# Reading mutations in a minibinder against a redoxin domain protein

The target, a redoxin domain-containing protein from Pseudoclavibacter alba: MTSLEAGTQPENPLAKGDRCPTVQLDSHRGPRVEIGRMDQPMLLVFVPAAYTPVCGSELDELLELVPRAEEAGVQLAIASCDSTATLASWLDAHGASERVLGLSDFWPHGDAARAFGIFDEHSGQPKRYSFAITRDGVIADVAWAFPGDARPLAHHARLLRRVRAAGA

The starting 81-residue minibinder: MSKEEIVALLRPLTLEEAYAAIREMYEQGVLTEEEIDEVADELSDEQQYFYYFLNNSGKYGSIEEIVEVSRRYAEEERRRQ

Computed backbone of the complex, before any changes:
């Protein structure tokens, strides 16, 4: 739960130019991560669930961006309502555990996804939204896909360029 | 040819024409894959989605379906602004 906006949830997904709330998520590497006030900008990719085919293909494509993200000083992160143990296992299975940060929105369930306006109450999972977030929590760009579709690699590459250009 | 000139050439084209032009430029070495992404950022939403879906078209059975899904995504993108 964010300390400043507890009890308020946006009706629509956050958009380019919005300030994201400060949220804390457990990471697959152990340390908690605070979104909204960070050491570096982040490409934050919400997925409905680890270990599903579309999410897996999106993770594999995200790995192709690692060199560009490292050059730009941008953290690649993937978030779901899975536990940190599940995210760690999944990232390891894809060879991603050292390069992509797994962020668990398990408890309170969907709290970060709700704060971003992208929790699907019907499925109990985050929607396929990606946010390019500056160090001070401004959303520089957004990508998304309809249910059942993957977000294009090109759109994640665009998000990376946009957050770098924003002076992240 | 500058990226700005390429964007100006592509923007007035139909979805299929823009796709074909981008492919030709790639095959001729005018654009790298990274440069295609940068040019696409400046195209219409319909052109961007069409390029993506045609390259990943195993889900769709016809060009007409790809045109329709591309327009659907572009309309939703604008609605979210």
């Amino acid at each position: 739960m964010t300390s400043l906006e507890a009890g308020t949830q946006p009706e629509n997904p956050l958009a380019k130019g919005d300030r994201c709330p400060t949220v804390q998520l457990d990471s697959h590497r152990g340390p908690r991560v605070e979104i909204g006030r960070m050491d570096q900008p982040m490409l934050l990719v919400f997925v409905p669930a680890a270990y599903t085919p579309v999410c897996g293909s999106e993770l594999d494509e995200l790995l192709e961006l690692v060199p560009r993200a490292e050059e730009a000083g941008v953290q690649l992160a993937i978030a779901s309502c899975d536990s940190t143990a599940t995210l760690a296992s999944w990232l390891d299975a894809h060879g991603a555990s050292e390069r992509v940060l797994g962020l668990s929105d398990f408890w309170p369930h969907g709290d970060a996804a709700r704060a971003f306006g992208i929790f699907d109450e019907h499925s109990g999972q985050p929607k396929r939204y990606s946010f390019a977030i500056t160090r001070d929590g401004v959303i520089a760009d957004v990508a998304w896909a309809f249910p059942g579709d993957a977000r294009p690699l090109a759109h994640h590459a665009r998000l990376l360029r946009r957050v770098r250009a924003a002076g992240a | 040819m500058s990226k700005e000139e390429i964007v100006a050439l592509l923007r007035p084209l139909t979805l299929e024409e823009a796709y074909a032009a981008i492919r030709e430029m790639y095959e001729q070495g005018v654009l790298t894959e990274e440069e295609i992404d940068e040019v696409a950022d400046e195209l219409s939403d319909e052109q961007q989605y069409f390029y993506y879906f045609l390259n990943n078209s195993g889900k769709y059975g016809s060009i007409e379906e790809i045109v329709e899904v591309s327009r659907r995504y572009a309309e939703e993108e604008r609605r979210r602004q």

The site includes the target's strand residues Tyr129 and Trp144, a loop bearing Phe146, Asp149 and Pro152, and a helix bearing His155, Arg158 and Arg161. All structures and outcomes here are computed predictions, plausible but never measured. Each mutant is made from the best design so far, and its mutations carry forward only if it takes that place.

## 1. Position 73

Is p.Tyr73Val beneficial, detrimental or neutral? The prediction is strongly detrimental. In the binder's helix 5, Tyr73 lies against the target's Trp144, Ala145 and Phe146 and hydrogen-bonds to Asp149 and the Phe146 backbone. Valine has neither the reach nor the hydroxyl, and the mutant finds no reliable placement.

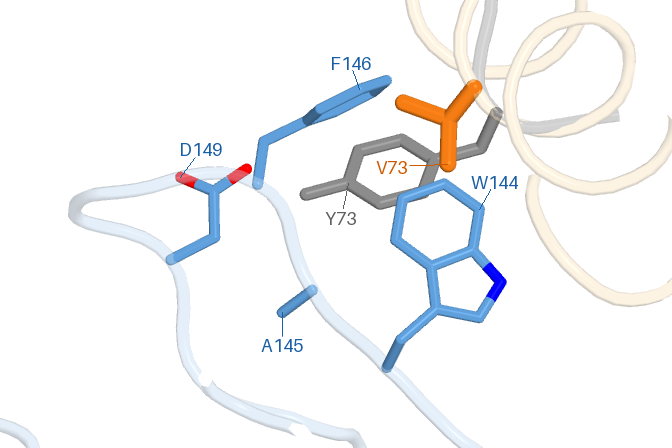
p.Tyr73Val near Trp144, Ala145, Phe146 and Asp149, with the old side chain gray, the new one orange and target residues blue. In every panel, a dashed line is a polar contact in that particular model; the text goes by what most predictions agree on, which may be fewer bonds.

## 2. Position 49

What would you expect p.Tyr49Asp to do to binding? It is predicted to weaken it. Tyr49, in helix 4, rests on the target's His155. A short, charged aspartate probably cannot replace that ring, and the binding position becomes uncertain.

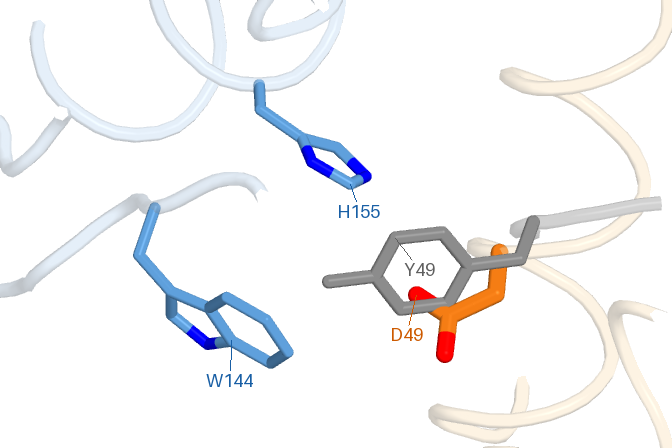
p.Tyr49Asp with the target's Trp144 and His155.

## 3. Position 73

True or false: p.Tyr73Phe makes a weaker binder? True, far weaker by prediction, with no dependable pose. Phenylalanine keeps the ring and drops only the hydroxyl, suggesting that hydrogen bonding to the target's loop is central to Tyr73's role.

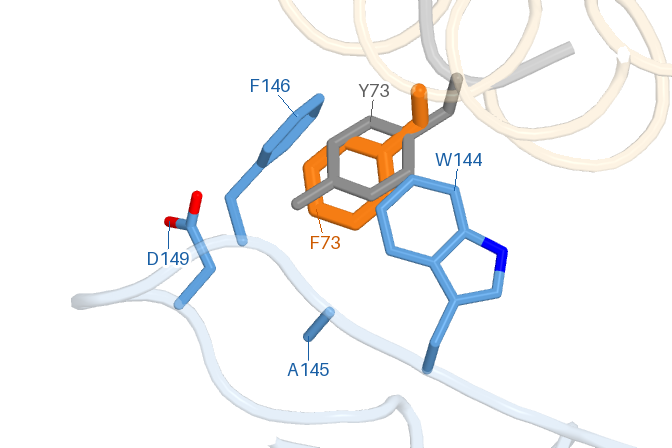
p.Tyr73Phe with the target's Trp144, Ala145, Phe146 and Asp149.

## 4. Position 76

Should p.Glu76Leu go into affinity maturation? No; it is predicted to undermine binding badly. Glu76, in helix 5, lies across the target's Trp144 and Phe146. Leucine might seem suited to aromatic neighbors, yet no clear complex emerges, so greasiness alone appears insufficient.

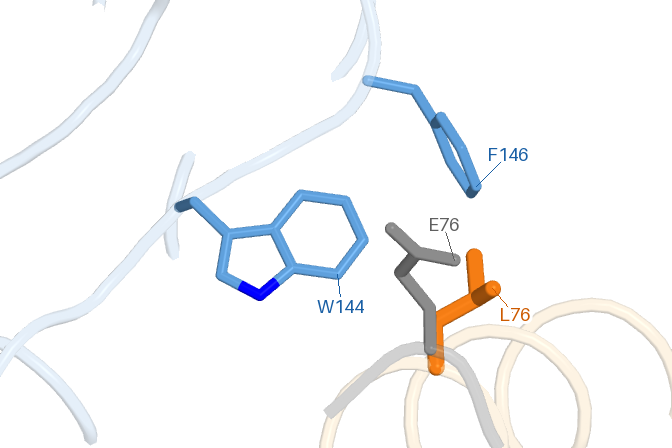
p.Glu76Leu with the target's Trp144 and Phe146.

## 5. Position 53

Which label fits p.Phe53Tyr: beneficial, detrimental or neutral? Beneficial, by prediction. Phe53, in helix 4, has no lasting target contact, whereas tyrosine settles against the target's Pro152. The binder's Tyr52 also gains a hydrogen bond to Arg158. Aromatic rings stack well on proline, which may contribute. This mutant becomes the best design so far.

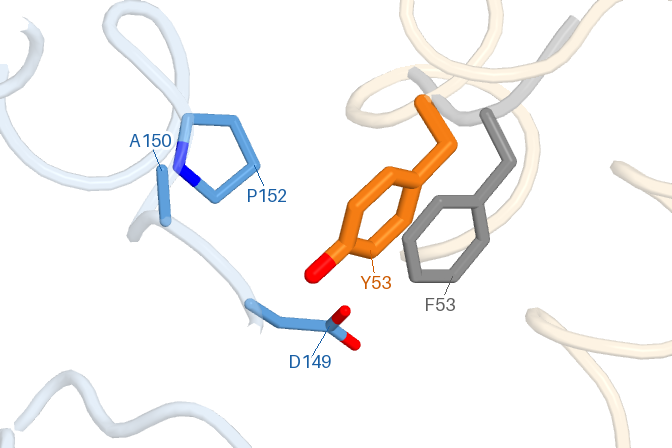
p.Phe53Tyr with the target's Asp149, Ala150 and Pro152.

## 6. Positions 41 and 59

How would you expect p.Asp41Glu with p.Lys59Glu to affect binding? The pair is predicted to weaken it greatly. Asp41, in helix 3, touches the target's Arg158 and forms a salt bridge with Arg161, while loop residue Lys59 pairs with Asp149. One mutation lengthens an acid and the other reverses a charge. No reliable pose remains, and neither can be blamed alone.

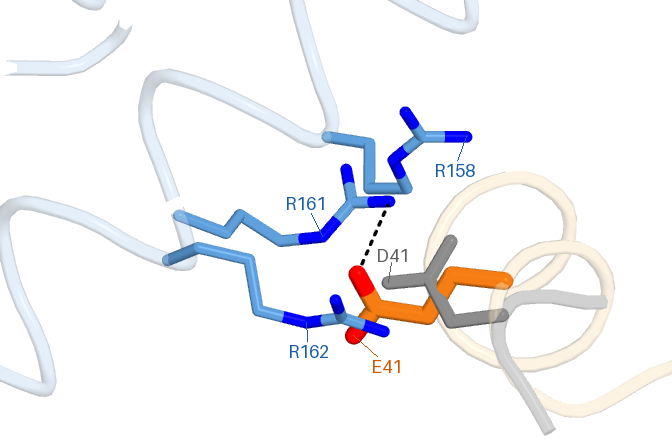
p.Asp41Glu with the target's Arg158, Arg161 and Arg162.

## 7. Position 38

True or false: p.Glu38Trp weakens binding? True; the predicted loss is large. Both side chains only graze the target's Arg161 from helix 3, and the binder's Tyr52 loses its hydrogen bond to Arg158. Removing an acid near arginines may hurt, but the contacts hardly explain so large a drop.

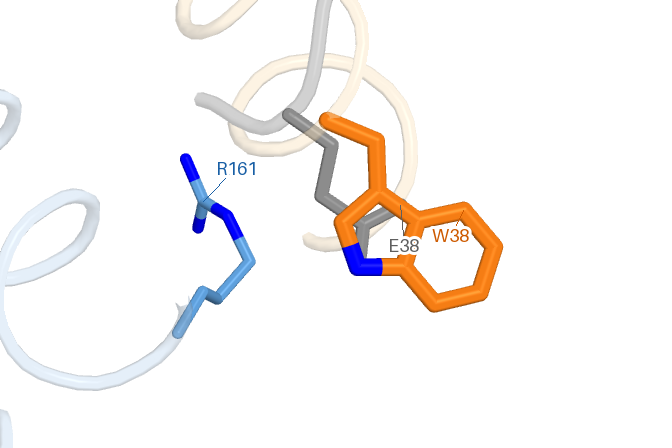
p.Glu38Trp with the target's Arg161.

## 8. Position 49

Does p.Tyr49Arg belong in affinity maturation? No; modelled binding suffers badly. Arginine keeps the contact with the target's His155 and adds a hydrogen bond to the Trp144 backbone. However, the binder's Tyr52 loses Ala154 and Arg158, and Tyr53 loses Pro152. Tyrosine here may help seat the rest of helix 4.

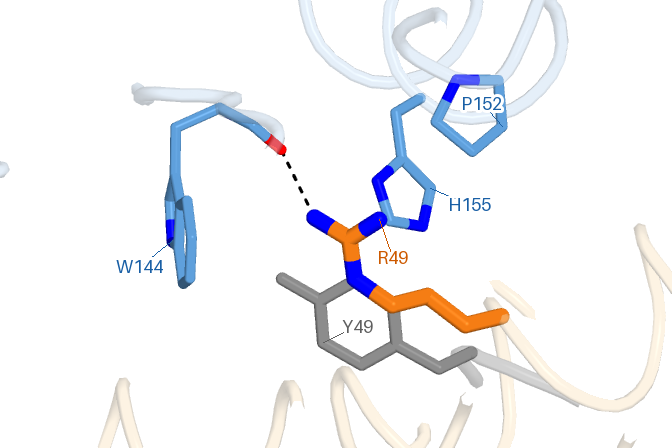
p.Tyr49Arg with the target's Trp144, Pro152 and His155.

## 9. Position 77

Would you call p.Glu77Arg beneficial, detrimental or neutral? Strongly beneficial, as computed. Glu77, in helix 5, touches and hydrogen-bonds to the target's Trp144, while arginine holds no lasting contact. The binder shifts: Glu33 and Glu34 now meet Arg161, Glu33 through a salt bridge. Asp41 lets go of Arg158 and Arg161, and Gln48 loses a hydrogen bond to Arg158. The gain seems to come indirectly from this repositioning. The mutant becomes the best design so far.

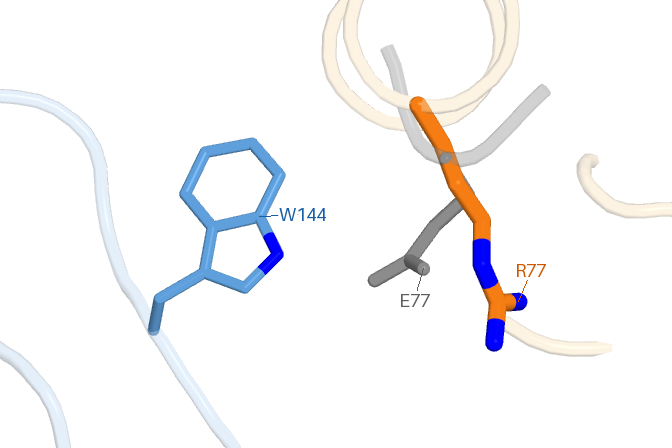
p.Glu77Arg with the target's Trp144.

## 10. Position 76

What should p.Glu76Asp do to binding strength? It is predicted to lower it sharply. Aspartate still touches the target's Trp144 and Phe146, but the binder's Arg80 loses contact with Trp144. Given the leucine result, this position probably needs both glutamate's length and its charge.

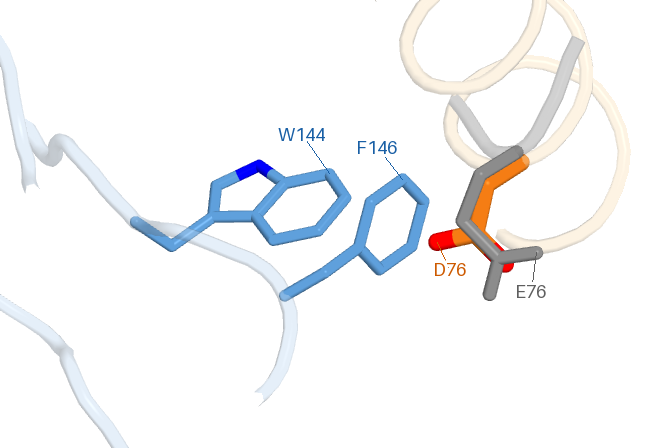
p.Glu76Asp with the target's Trp144 and Phe146.

## 11. Positions 37 and 72

True or false: p.Asp37Glu with p.Arg72Leu makes a weaker binder? True, much weaker in the model. Asp37, in helix 3, engages the target's Arg158, Arg161 and Arg162; glutamate instead pairs with Arg68 and Arg161 and touches Ala154. In helix 5, leucine retains Arg72's contact with Phe146. The binder shifts, and Asp41 regains Arg161 while Glu33 and Glu34 lose it. The two mutations' effects cannot be separated.

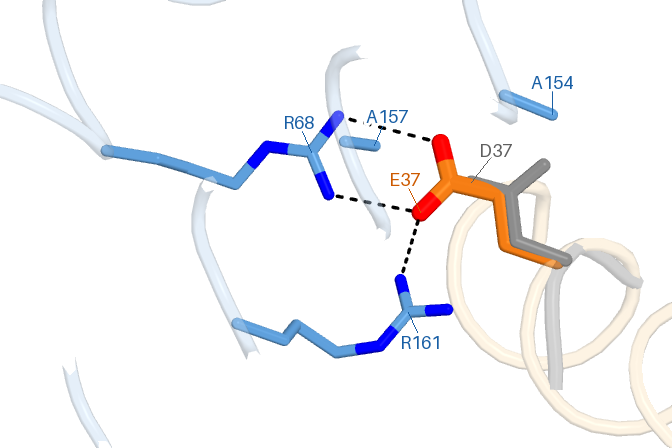
p.Asp37Glu with the target's Arg68, Ala154, Ala157 and Arg161.

## 12. Positions 56 and 59

Should p.Asn56Leu and p.Lys59Tyr advance together to affinity maturation? No; they are predicted to reduce binding. In the binder's loop, Asn56 touches the target's Leu153, whereas leucine touches Pro152. Lys59 by now forms a salt bridge with Glu61, and tyrosine makes no lasting contact. Losing that charge pair may matter, though it is not tested alone.

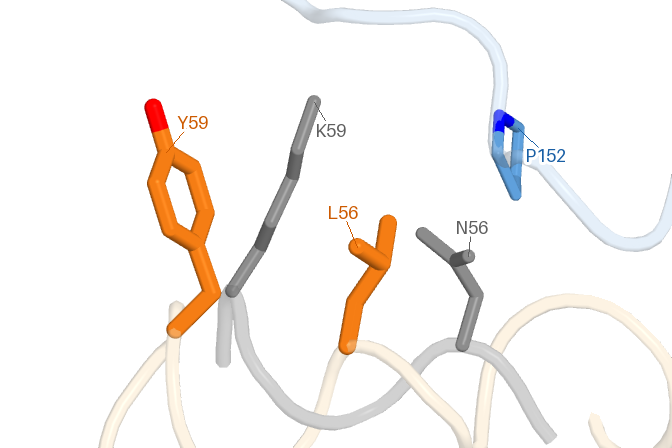
p.Asn56Leu and p.Lys59Tyr with the target's Pro152.

## 13. Position 48

Beneficial, detrimental or neutral: which describes p.Gln48Asp? Strongly detrimental, by prediction. Gln48, in helix 4, no longer has a stable target contact, yet the mutant cannot be placed reliably. The contacts offer no explanation, although aspartate is generally a poor helix former.

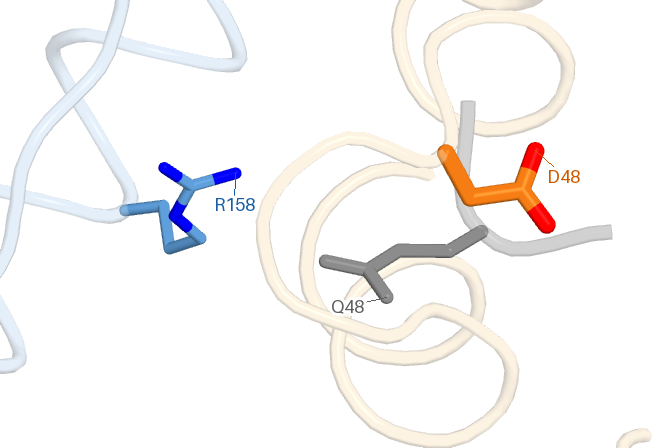
p.Gln48Asp with the target's Arg158.

## 14. Positions 33 and 72

What do you expect from p.Glu33Trp with p.Arg72Met? A large predicted loss of binding. Glu33 forms a salt bridge with the target's Arg161, and Arg72 leans on Phe146. Both replacements are uncharged, and no convincing pose survives. Either or both could be responsible.

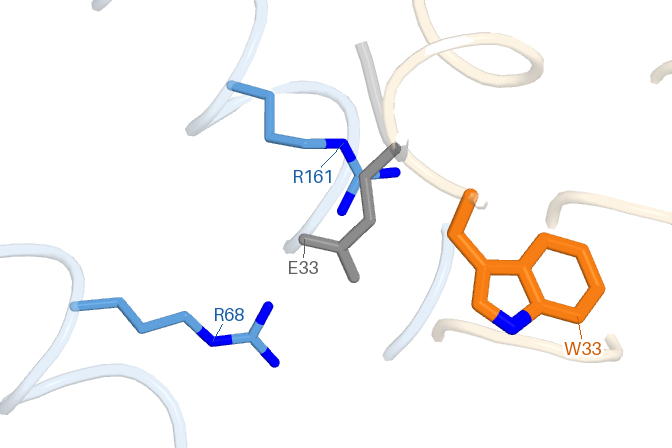
p.Glu33Trp with the target's Arg68 and Arg161.

## 15. Positions 53 and 73

True or false: p.Tyr53Val with p.Tyr73His weakens binding? True, and greatly, in the prediction. Valine removes the ring lying on the target's Pro152 and His155, while histidine is probably too short for Tyr73's hydrogen bonds. The placement becomes uncertain, consistent with the other changes at 73, though neither mutation is isolated.

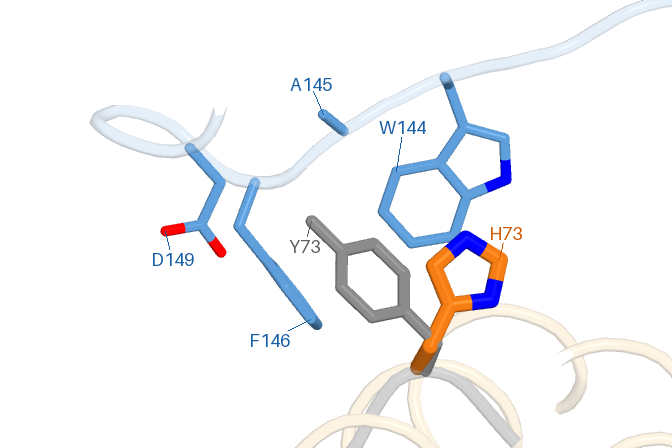
p.Tyr73His with the target's Trp144, Ala145, Phe146 and Asp149.

## 16. Position 41

Is p.Asp41Gln worth taking into affinity maturation? No; computed binding falls steeply. Asp41 now forms salt bridges with the target's Lys16 and Arg162. Neutral glutamine merely touches Arg162, and the binder's Tyr53 loses His155. This basic patch appears to favor a short acid.

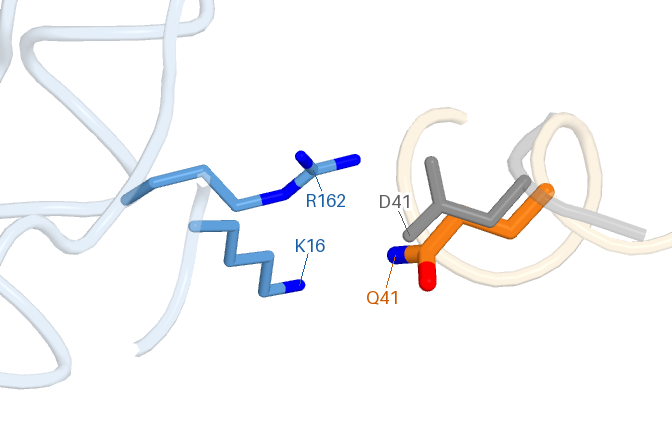
p.Asp41Gln with the target's Lys16 and Arg162.

## 17. Position 53

Is p.Tyr53Met beneficial, detrimental or neutral? It is predicted to be strongly detrimental. Methionine trades the target's Pro152 and His155 for Asp149, and the binder shifts. Its Gln48, Tyr52 and Lys59 gain contacts with His155, Pro152 and Asp149, respectively, but Glu33 and Glu34 lose Arg161. Tyrosine's rigid, hydroxyl-bearing ring may help hold the pose.

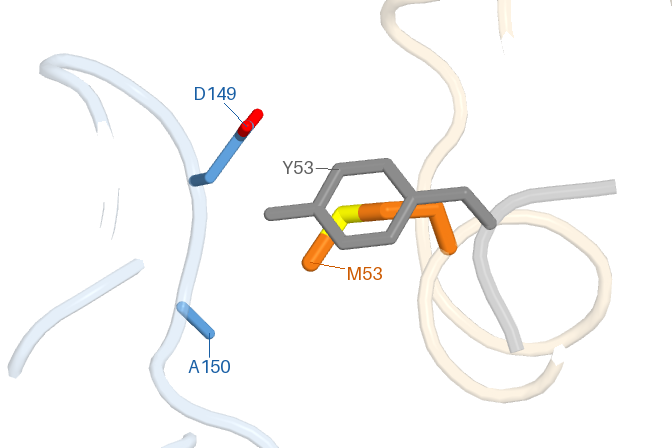
p.Tyr53Met with the target's Asp149 and Ala150.

## 18. Positions 57 and 60

What would you expect p.Ser57Glu with p.Tyr60Phe to do to binding? They are predicted to strengthen it. In the binder's loop, Ser57 has no lasting contact, whereas glutamate touches the target's Leu153 and pairs with Arg68, despite lying near the like-charged Glu64. Tyr60 only brushes Ala150, and phenylalanine holds no stable contact. The binder's Asn56 gains a hydrogen bond to the Ala154 backbone, and Lys59 a salt bridge to Glu64. These polar contacts may explain the gain, but neither mutation earns sole credit. Both are kept.

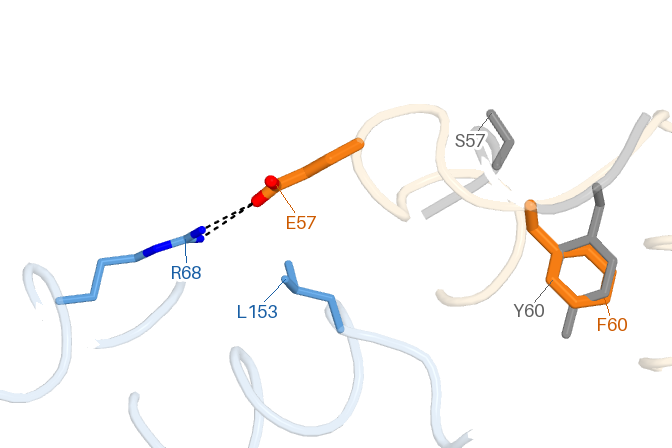
p.Ser57Glu and p.Tyr60Phe with the target's Arg68 and Leu153.

## What this target wants from a binder

The best design overall carries p.Phe53Tyr, p.Ser57Glu, p.Tyr60Phe and p.Glu77Arg, and is predicted to bind far better than the start, with a confidently modelled interface.

Its sequence: MSKEEIVALLRPLTLEEAYAAIREMYEQGVLTEEEIDEVADELSDEQQYFYYYLNNEGKFGSIEEIVEVSRRYAEERRRRQ

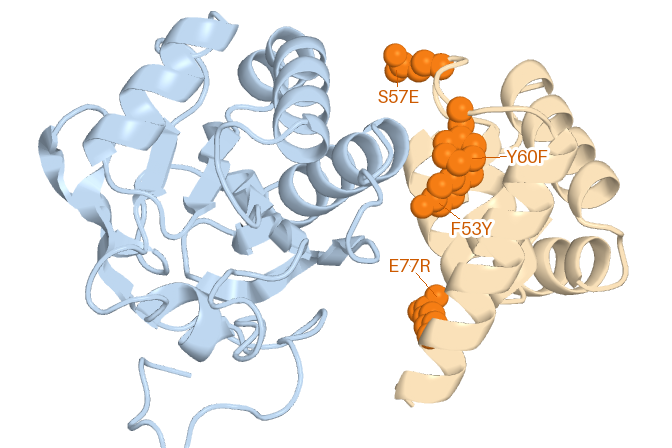
The final complex, with the target pale blue, the binder pale orange and side chains that differ from the start as orange spheres.

On helix 5, the predictions favor Tyr73, whose ring and hydroxyl suit the target's Trp144–Asp149 stretch, and full-length glutamate at 76. Arg72 and Arg80 flank them, meeting Phe146 and Trp144. Arginine is preferred over glutamate at 77, apparently indirectly.

On helix 4, they favor tyrosines at 49 and 53 against the target's His155 and Pro152, with Tyr52 alongside. On helix 3, acids at 33, 34, 37 and 41 face the target's Lys16, Arg158, Arg161 and Arg162. The loop's Asn56 bonds to the target's backbone, while Glu57 and Lys59 complement Arg68 and Glu64, although the loop is tested only through paired mutations.

The predictions argue against replacing the tyrosines at 49, 53 and 73, shortening Glu76 or making it hydrophobic, and neutralizing Asp41. They also disfavor tryptophan at 38 and aspartate at 48, even though these positions make little direct contact.